# Side-chain choices at a nanobody interface with a SnoaL-like protein

A binder at this site on a bacterial SnoaL-like domain-containing protein faced a mixed surface of aromatic and methionine side chains, charged groups, exposed backbone and a loop rich in glycine and proline. The chemical problem was to cover that surface while compensating for the water stripped from its polar groups.

Target sequence: MNTLEIANKLVALCKEGKFDEARVLYAPEAVSVEAGGPPGQSREAVGLAAIQAKGEWWTANHEVHSWQVAGPWPHDDRFIVGFKFDVTMKPTKQRFTMEEMALYTVKDGKIVREEFFYSMGQ

Starting nanobody: EVQLVESGGGLVQPGRSLTLSCAASGSTSGLYVMGWYRQAPGKQRELVAAILRDSPNYADSVKGRFTISRDNAKNSIYLQMNSLRPEDTALYYCARIDVHFSGKTYWGQGTQVTVSS

A model of the two together, with the target as the first chain:
């Protein structure tokens, strides 16, 4: 699959709420990068197993009420997708809107990098 | 490193007010909730109030009496506690809880609030 085909399939799966299934599009060595994080922890999750573990933690600690997916915006070997989640963070009972952009890089027909951008508001 | 230092606890009579402060030092990187938890003797630690960006959240038992606020210039949060009751007696902890990262909750050492006649 080329970049646009991967981008369209990713967006279709995410619109259906199939965020875990979208990881079939990922290379085993894919890297996920958060916009920021606490000291002493890498912003990078390296490898598909680490990315899956991060997603499992998110799902365990958040209740997703609704979501919206925008895009894709492809260019060369990359594409951007917009995400908007209405969520409750379970440990704090904080309900908020999580709005983020994701930049995906494609190599050899697989996603090799996702990089998230969001306001930290601090 | 992130360090949280609480202050403002004390002994007060029922119906009075206190303001707790929590000064944070170190990294401000990340998307995180700042909040107040409390633990009374023999009870589990419970959420009192939390704030993400400018959106506060309160436990039902303190709604209308307590107000959480944030001063980004001082990297601090506050808890205004009005109409204090004996059941508010507890050790109050400031906490930082990251939205995206597991296992990283930062806690202060706590400040004691005692509400007694």
């Amino acid at each position: 699959m080329n970049t646009l085909e991967i981008a369209n399939k990713l967006v279709a799966l995410c619109k259906e709420g199939k965020f875990d299934e979208a990881r079939v599009l990922y290379a085993p060595e894919a890297v996920s990068v958060e916009a920021g994080g606490p000291p002493g922890q890498s912003r990078e999750a390296v490898g598909l197993a680490a990315i899956q573990a991060k997603g499992e933690w998110w799902t365990a600690n958040h209740e997703v009420h609704s979501w919206q997916v925008a895009g894709p915006w492809p260019h060369d070997d990359r594409f951007i997708v917009g995400f908007k989640f209405d969520v409750t963070m379970k440990p704090t009972k904080q309900r908020f809107t999580m709005e983020e952009m994701a930049l995906y890089t494609v190599k050899d027909g697989k996603i090799v990098r996702e990089e998230f951008f969001y306001s930290m508001g601090q | 490193e992130v360090q949280l230092v609480e202050s403002g606890g004390g002994l007060v009579q029922p119906g009075r007010s206190l303001t707790l402060s929590c000064a944070a030092s170190g990294s401000t990187s990340g998307l995180y909730v700042m909040g107040w938890y409390r633990q009374a003797p023999g009870k589990q630690r419970e959420l009192v109030a939390a704030i993400l960006r400018d959106s506060p959240n309160y436990a039902d038992s303190v709604k209308g009496r307590f107000t959480i606020s944030r001063d980004n210039a001082k990297n601090s949060i506050y808890l205004q506690m009005n109409s204090l009751r004996p059941e508010d007696t507890a050790l109050y902890y400031c906490a930082r809880i990251d939205v995206h990262f597991s296992g990283k909750t930062y806690w202060g050492q706590g400040t004691q609030v005692t509400v007694s006649s």

Structures and outcomes were computed rather than measured, with each binding difference reflecting how a structure prediction model scored the variant's interface. Numbering is sequential along each chain and follows no antibody scheme. Residues belong to the binder unless assigned to the target. Each design was made from the best design so far, and its changes were carried forward only where stated.

## The glycine–proline loop and the strand edge

G30Q, R96N and D98F together underperformed the starting nanobody in silico. In CDR3, Asp98 had rested against target Pro38, and Phe98 spread across target Gly37, Pro38 and Pro39. Positions 30 and 96 were marginal before and touched even less afterwards. Ser29 lost its hydrogen bond to the target Gly37 backbone, and Leu31 left target Met98, losses that may have outweighed the wider coverage of the loop.

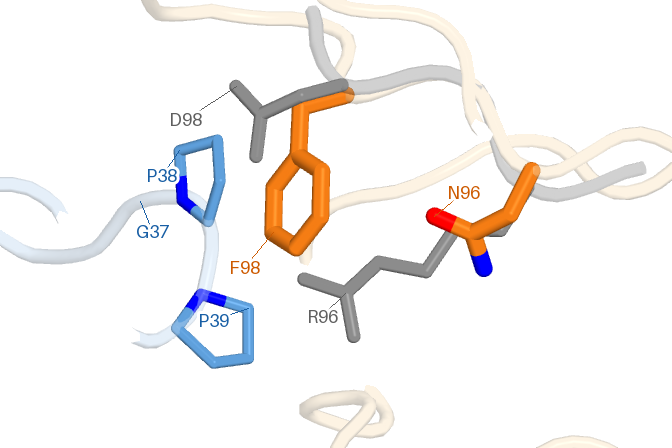
D98F and R96N are shown by target Gly37, Pro38 and Pro39, with old side chains gray, new ones orange and target residues blue. The close-ups each come from a single predicted structure, whose polar contacts are dashed; the text goes by what most predictions agree on, which may be fewer bonds.

A50S, in CDR2, was predicted to be helpful and was carried forward. Ala50 had only grazed target Thr92 and Gln94, where a loop runs into a strand. Ser50 formed hydrogen bonds with the backbone of the former and with the latter, and Val33 gained contact with target Gln94. The added hydroxyl probably satisfied polar groups at very little cost in space.

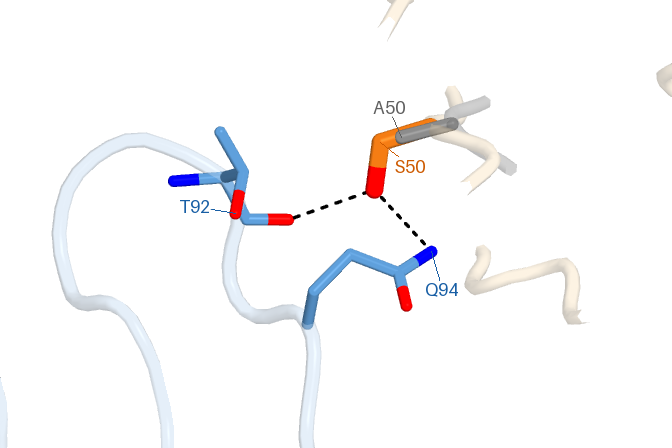
A50S is shown beside target Thr92 and Gln94.

T28I, in CDR1, was inferior by the score to the best design so far. Thr28 had brushed target Gln122, whereas Ile28 found no lasting partner. Its neighbours also let go, Ser27 of target Pro39 and Ser29 of the target Gly37 backbone, suggesting that the change unsettled CDR1.

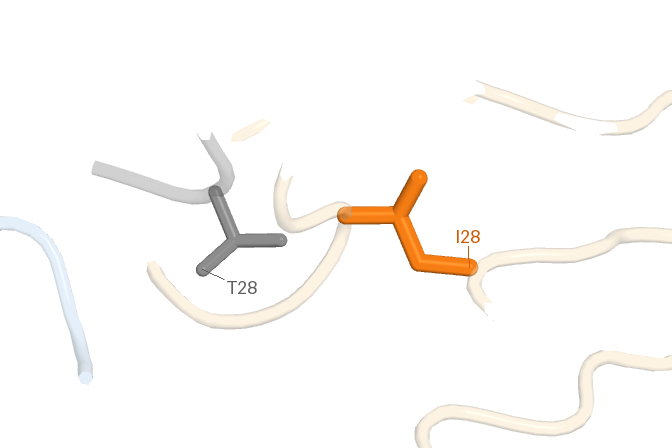
T28I is shown with the old binder laid onto the new pose and no target residue near enough to draw.

The combination of S27N, V33I and S50T was expected to hurt. All three positions kept their partners, and Thr50 preserved the serine's hydrogen bonds while adding packing against target Thr92. These local contacts did not explain the result. Farther away, some contacts formed, but the bonds from Ser29 and Arg53 to the backbone of target Gly37 and Ser119, respectively, disappeared.

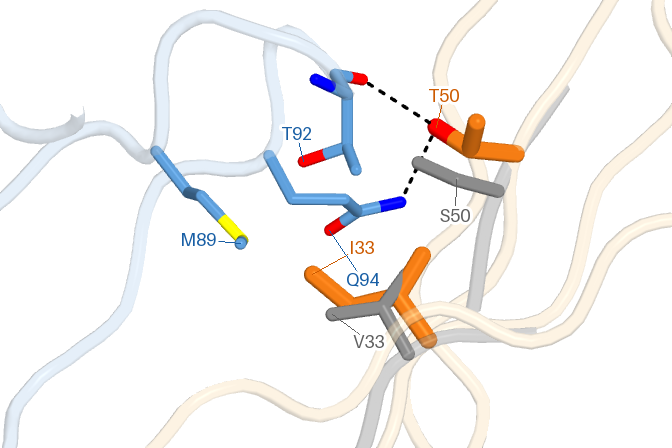
V33I and S50T are shown with target Met89, Thr92 and Gln94.

S29F with S50A was predicted to be severely damaging. The changes removed two hydrogen-bonding serines, one facing target Gly37 and the other target Thr92 and Gln94. The nanobody could not be placed reliably on the target, so there were no new contacts to interpret and the loss could not be divided between the changes.

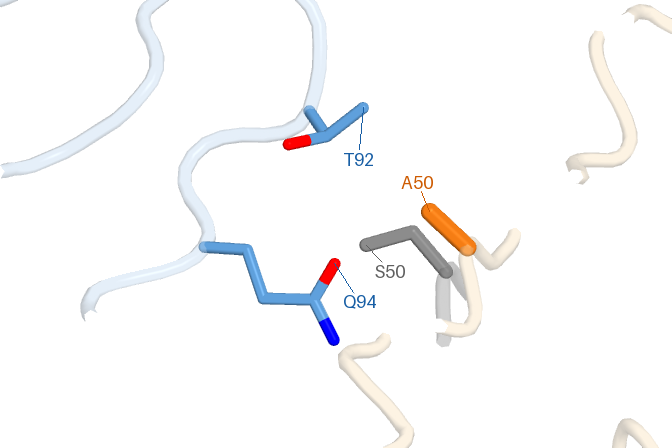
S50A is shown near target Thr92 and Gln94.

A design carrying R53V and S55V underperformed in silico. Arg53 had bonded to the backbone of target Ser119 and lain against target Gly121, which the shorter valine scarcely reached. Val55 kept the hydrogen bond to target Gln94, as this came from the binder's backbone. Lost reach at position 53 was a plausible cause, although it was not tested alone.

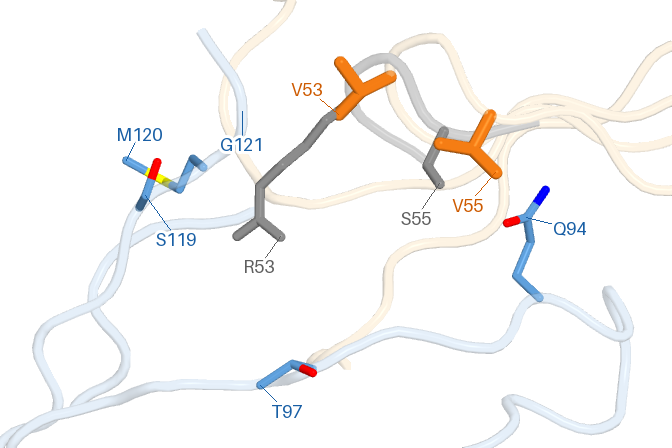
R53V and S55V are shown with target Gln94, Thr97, Ser119, Met120 and Gly121.

## The CDR3 and CDR2 surfaces

H100R with S102A outperformed the best design so far in silico, and both changes were carried forward. His100 had lain against target Glu34, Met98 and Tyr118. Arg100 gave up the methionine contact but kept the others and formed salt bridges with target Glu34 and Glu100. Its long, positively charged side chain appeared well suited to this acidic pair. Ala102 touched target Trp57 as serine had, so the contacts pointed to the arginine, though this design did not isolate it.

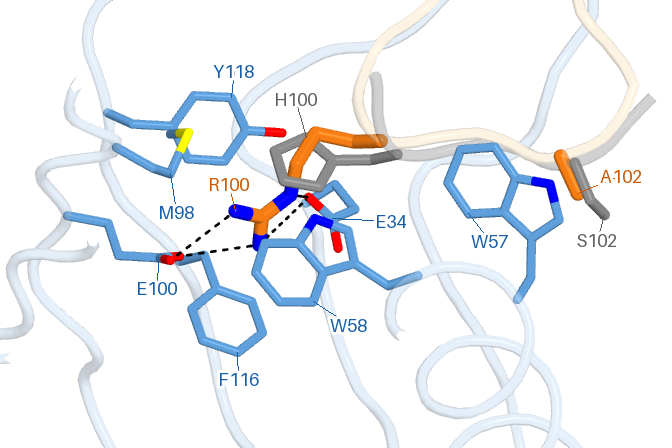
H100R and S102A are shown among target residues including Glu34, Trp57, Met98, Glu100 and Tyr118.

S50A and L52I were jointly predicted to be harmful. Ile52 retained the leucine's contacts with target Gln94 and Phe96, but Ala50 surrendered the hydrogen bonds to target Thr92 and Gln94. Framework Tyr37 also lost its bond to the target Pro91 backbone. The result agreed with the earlier benefit of serine at position 50.

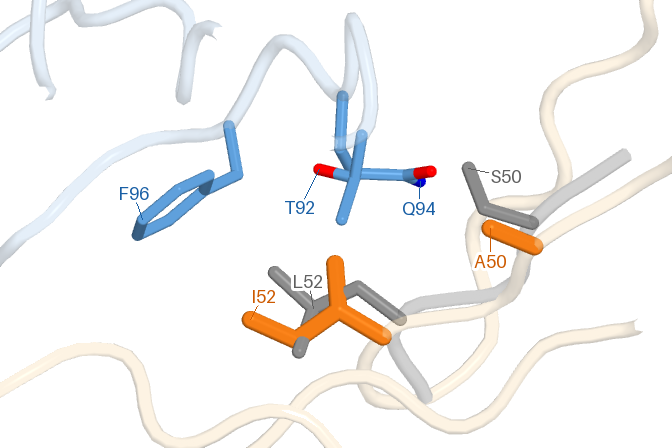
L52I and S50A are shown with target Thr92, Gln94 and Phe96.

R100G was far inferior by the score. With no side chain, glycine lost both salt bridges and the packing against target Tyr118, and only skimmed target Trp58 and Met98. Ser29 and Leu31 lost contacts too. This single change showed how much the prediction depended on Arg100, although added loop flexibility may have contributed.

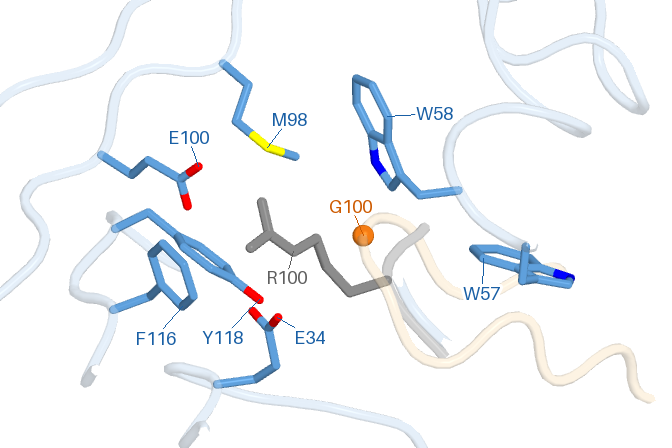
R100G is shown among target residues including Glu34, Trp58, Met98, Glu100 and Tyr118.

Together, N57Y, D98L and A102F were predicted to be advantageous, and all three were carried forward. Where Ala102 had touched only target Trp57, Phe102 lay along the target helix at Ala53, Lys54 and Trp57, and its backbone bonded to that tryptophan. Leu98 offered target Pro38 a nonpolar neighbour in place of aspartate. Tyr57 stayed against target Lys93 but lacked the asparagine's bond to the target Thr92 backbone. Wider coverage of the helix was a reasonable explanation, but the three contributions were not separated here.

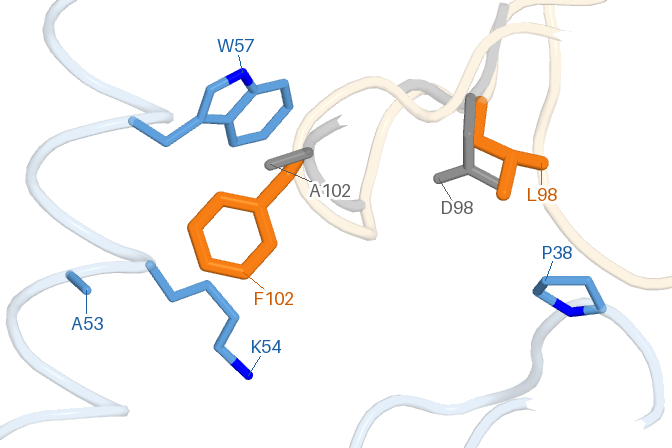
A102F and D98L are shown with target Pro38, Ala53, Lys54 and Trp57.

F102R was expected to hurt. Arginine made only glancing contact with target Ala45, Ala50 and Trp57, replacing neither the ring's packing on the helix nor the backbone hydrogen bond. This patch seemed to prefer a flat, nonpolar group to a flexible, charged one.

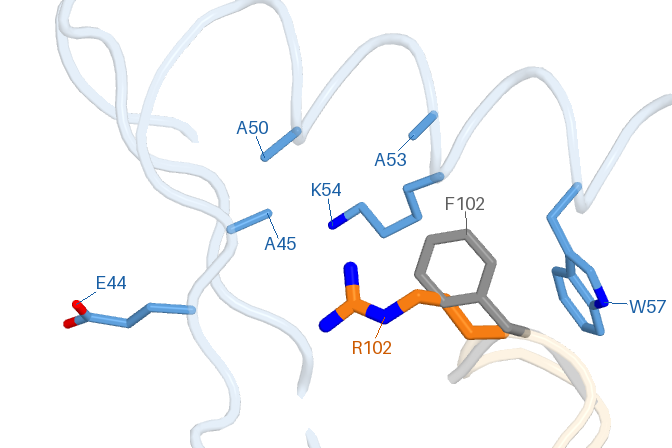
F102R is shown with target Glu44, Ala45, Ala50, Ala53, Lys54 and Trp57.

## The strand edge, the acidic pair and the target's C terminus

Restoring two starting residues through S50A and Y57N gave a design that underperformed in silico. Asn57 regained its bond to the target Thr92 backbone, while Ala50 again lost the serine's bonds to target Thr92 and Gln94. The recovered bond apparently did not compensate, and Tyr32 and Arg53 also ceased to lie against target Gln122.

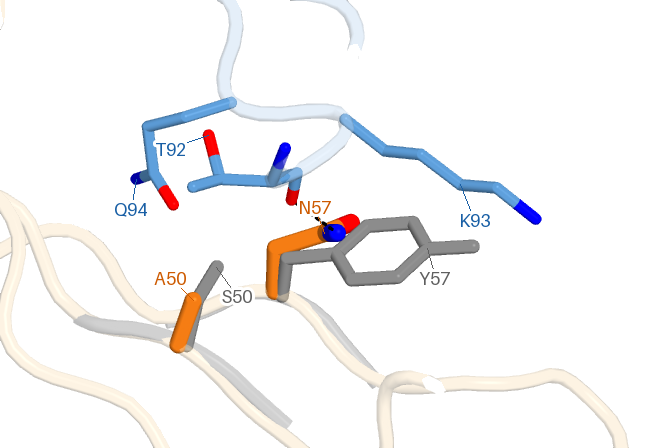
Y57N and S50A are shown beside target Thr92, Lys93 and Gln94.

Y32G, I51H and Y57Q were inferior by the score as a set. Tyr32 had held the target's terminal Gln122 through packing and a backbone hydrogen bond, whereas Gly32 made no persistent contact. Position 51 remained peripheral, and Gln57 touched target Gln94 as well as target Lys93. Removal of the ring at position 32 was the most visible loss, though not a proven cause.

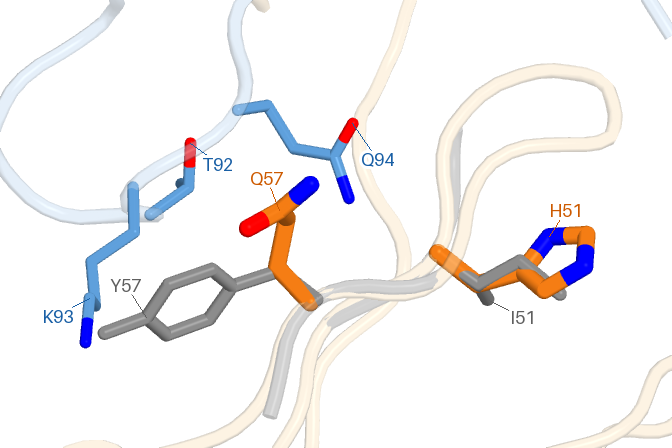
Y57Q and I51H are shown with target Thr92, Lys93 and Gln94.

R100Q was predicted to be harmful. Glutamine settled against target Trp58, Met98 and Tyr118 but, being neutral, could form no salt bridges with the target glutamates. The penalty was smaller than with glycine, suggesting that both filling the space and supplying a charge mattered.

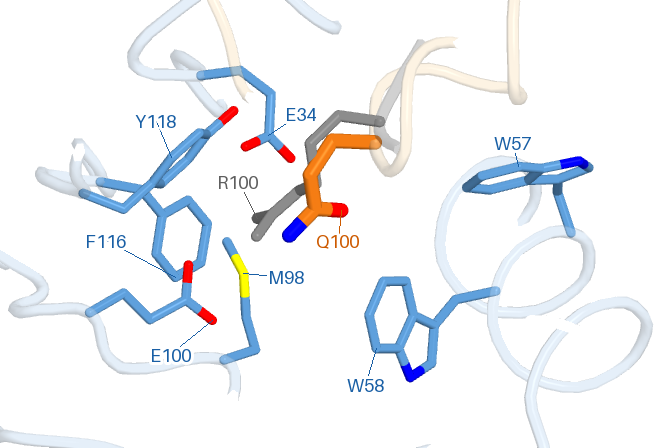
R100Q is shown among target residues including Glu34, Trp58, Met98, Glu100 and Tyr118.

The design with S50Y, I51N and L52E underperformed by a wide margin in silico. Tyr50 lost the serine's hydrogen bonds and bonded instead to the target Arg95 backbone, while Asn51 made no stable contact. Glu52 bonded to the target Thr97 backbone but put a charge against target Phe96, where leucine had been. Val33 also left target Thr92. Extra bulk and a poorly placed carboxylate may have shifted CDR2 along the strand.

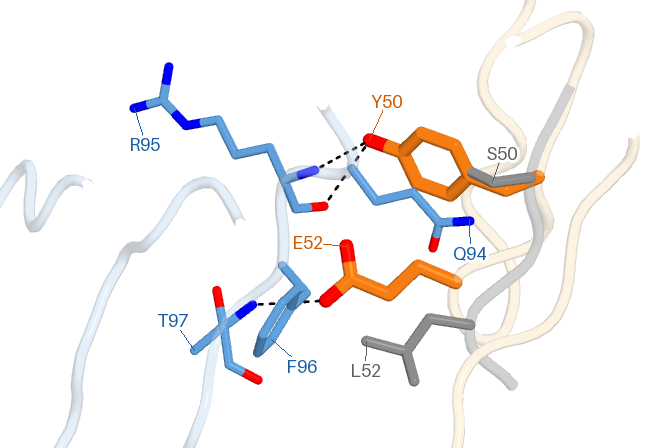
S50Y and L52E are shown with target Gln94, Arg95, Phe96 and Thr97, with the old binder laid onto the new pose.

On its own, Y32D was expected to hurt. Aspartate kept neither of the tyrosine's interactions with target Gln122, and Arg53 lost its bond to the target Gly121 backbone. As with glycine at this position, the end of the target chain probably lacked a broad side chain to rest against.

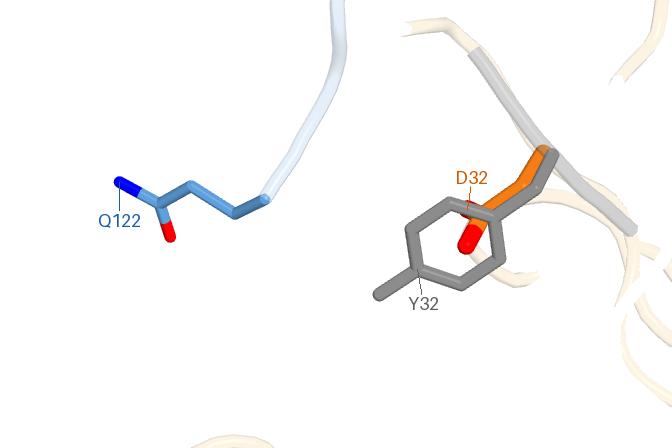
Y32D is shown near target Gln122.

S50K was predicted to be highly damaging. Lysine still bonded to the target Thr92 backbone but lost the bonds to target Gln94. Framework Tyr37 lost its bond to target Pro91, and Leu47 its contact with target Thr92. A long, charged side chain seemed to fit poorly where serine had allowed a close approach.

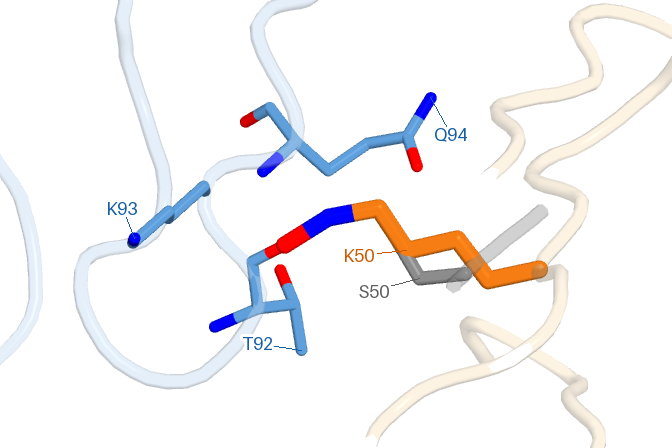
S50K is shown beside target Thr92, Lys93 and Gln94.

Combining L52T, V99F and R100M gave a design far inferior by the score. Thr52 kept contact with target Gln94 but no longer reached target Phe96. Phe99 touched that ring, as valine had, and added target Met89. Met100 lay against target Gly37 and Pro38, and the salt bridges were gone. Their loss fitted the other replacements of Arg100, although the accompanying changes may have deepened the penalty.

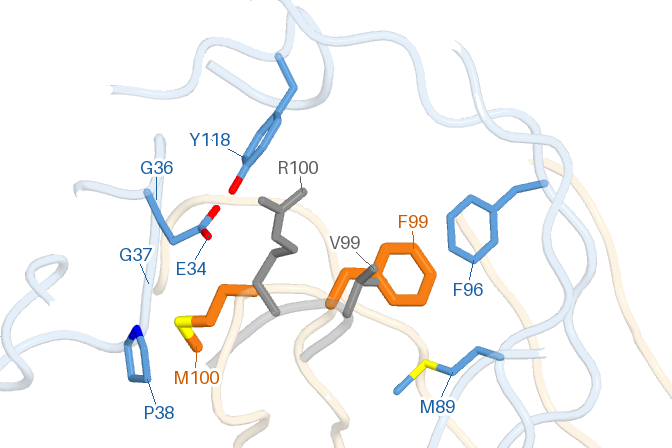
R100M and V99F are shown among target residues including Glu34, Gly37, Pro38, Met89, Phe96 and Tyr118.

Y57Q with K104Q underperformed in silico. Gln57 kept the tyrosine's contact with target Lys93 and added target Gln94, while Gln104 exchanged the lysine's hydrogen bond to target Gln41 for packing against target Pro38. Either the lost bond or the lost aromatic ring could have been responsible.

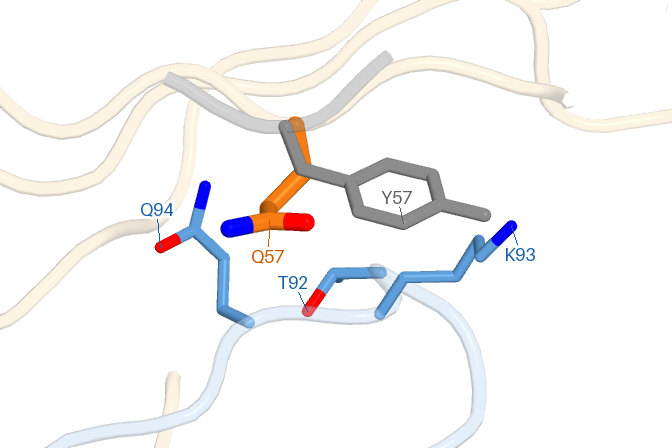
Y57Q is shown with target Thr92, Lys93 and Gln94.

## The whole interface

The best design overall carried A50S, N57Y, D98L, H100R and S102F. It was far superior to the starting nanobody by the score, and its interface was predicted with confidence.

Final sequence: EVQLVESGGGLVQPGRSLTLSCAASGSTSGLYVMGWYRQAPGKQRELVASILRDSPYYADSVKGRFTISRDNAKNSIYLQMNSLRPEDTALYYCARILVRFFGKTYWGQGTQVTVSS

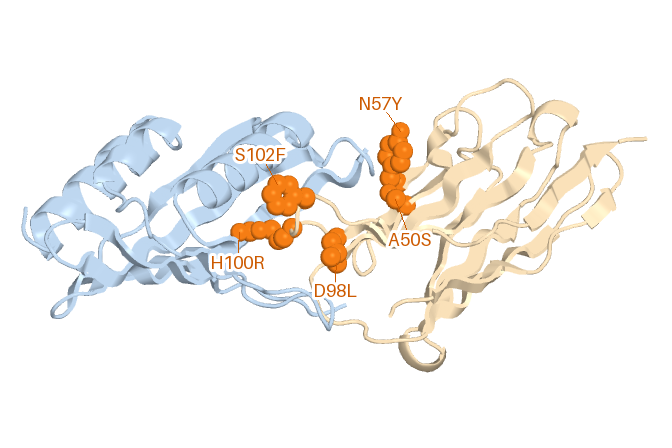
The final complex is shown with the target pale blue, the binder pale orange and side chains that differ from the start as orange spheres.

The predictions most clearly favored a small hydrogen-bonding serine at position 50 against target Thr92 and Gln94, an arginine at 100 reaching target Glu34 and Glu100, and aromatic rings at 102 on the target helix and at 32 beside target Gln122. Each was supported by a single-change comparison. Support for nonpolar Leu52 and Leu98, aromatic Tyr57, and hydrogen-bonding Ser29, Arg53 and Lys104 came only from combined changes and was less certain.

The predictions disfavored bulk or loss of the hydroxyl at position 50, neutral residues at 100, and charged replacements for the rings at 32 and 102. They favored keeping these anchors intact, since contacts gained elsewhere did not make up for replacing them.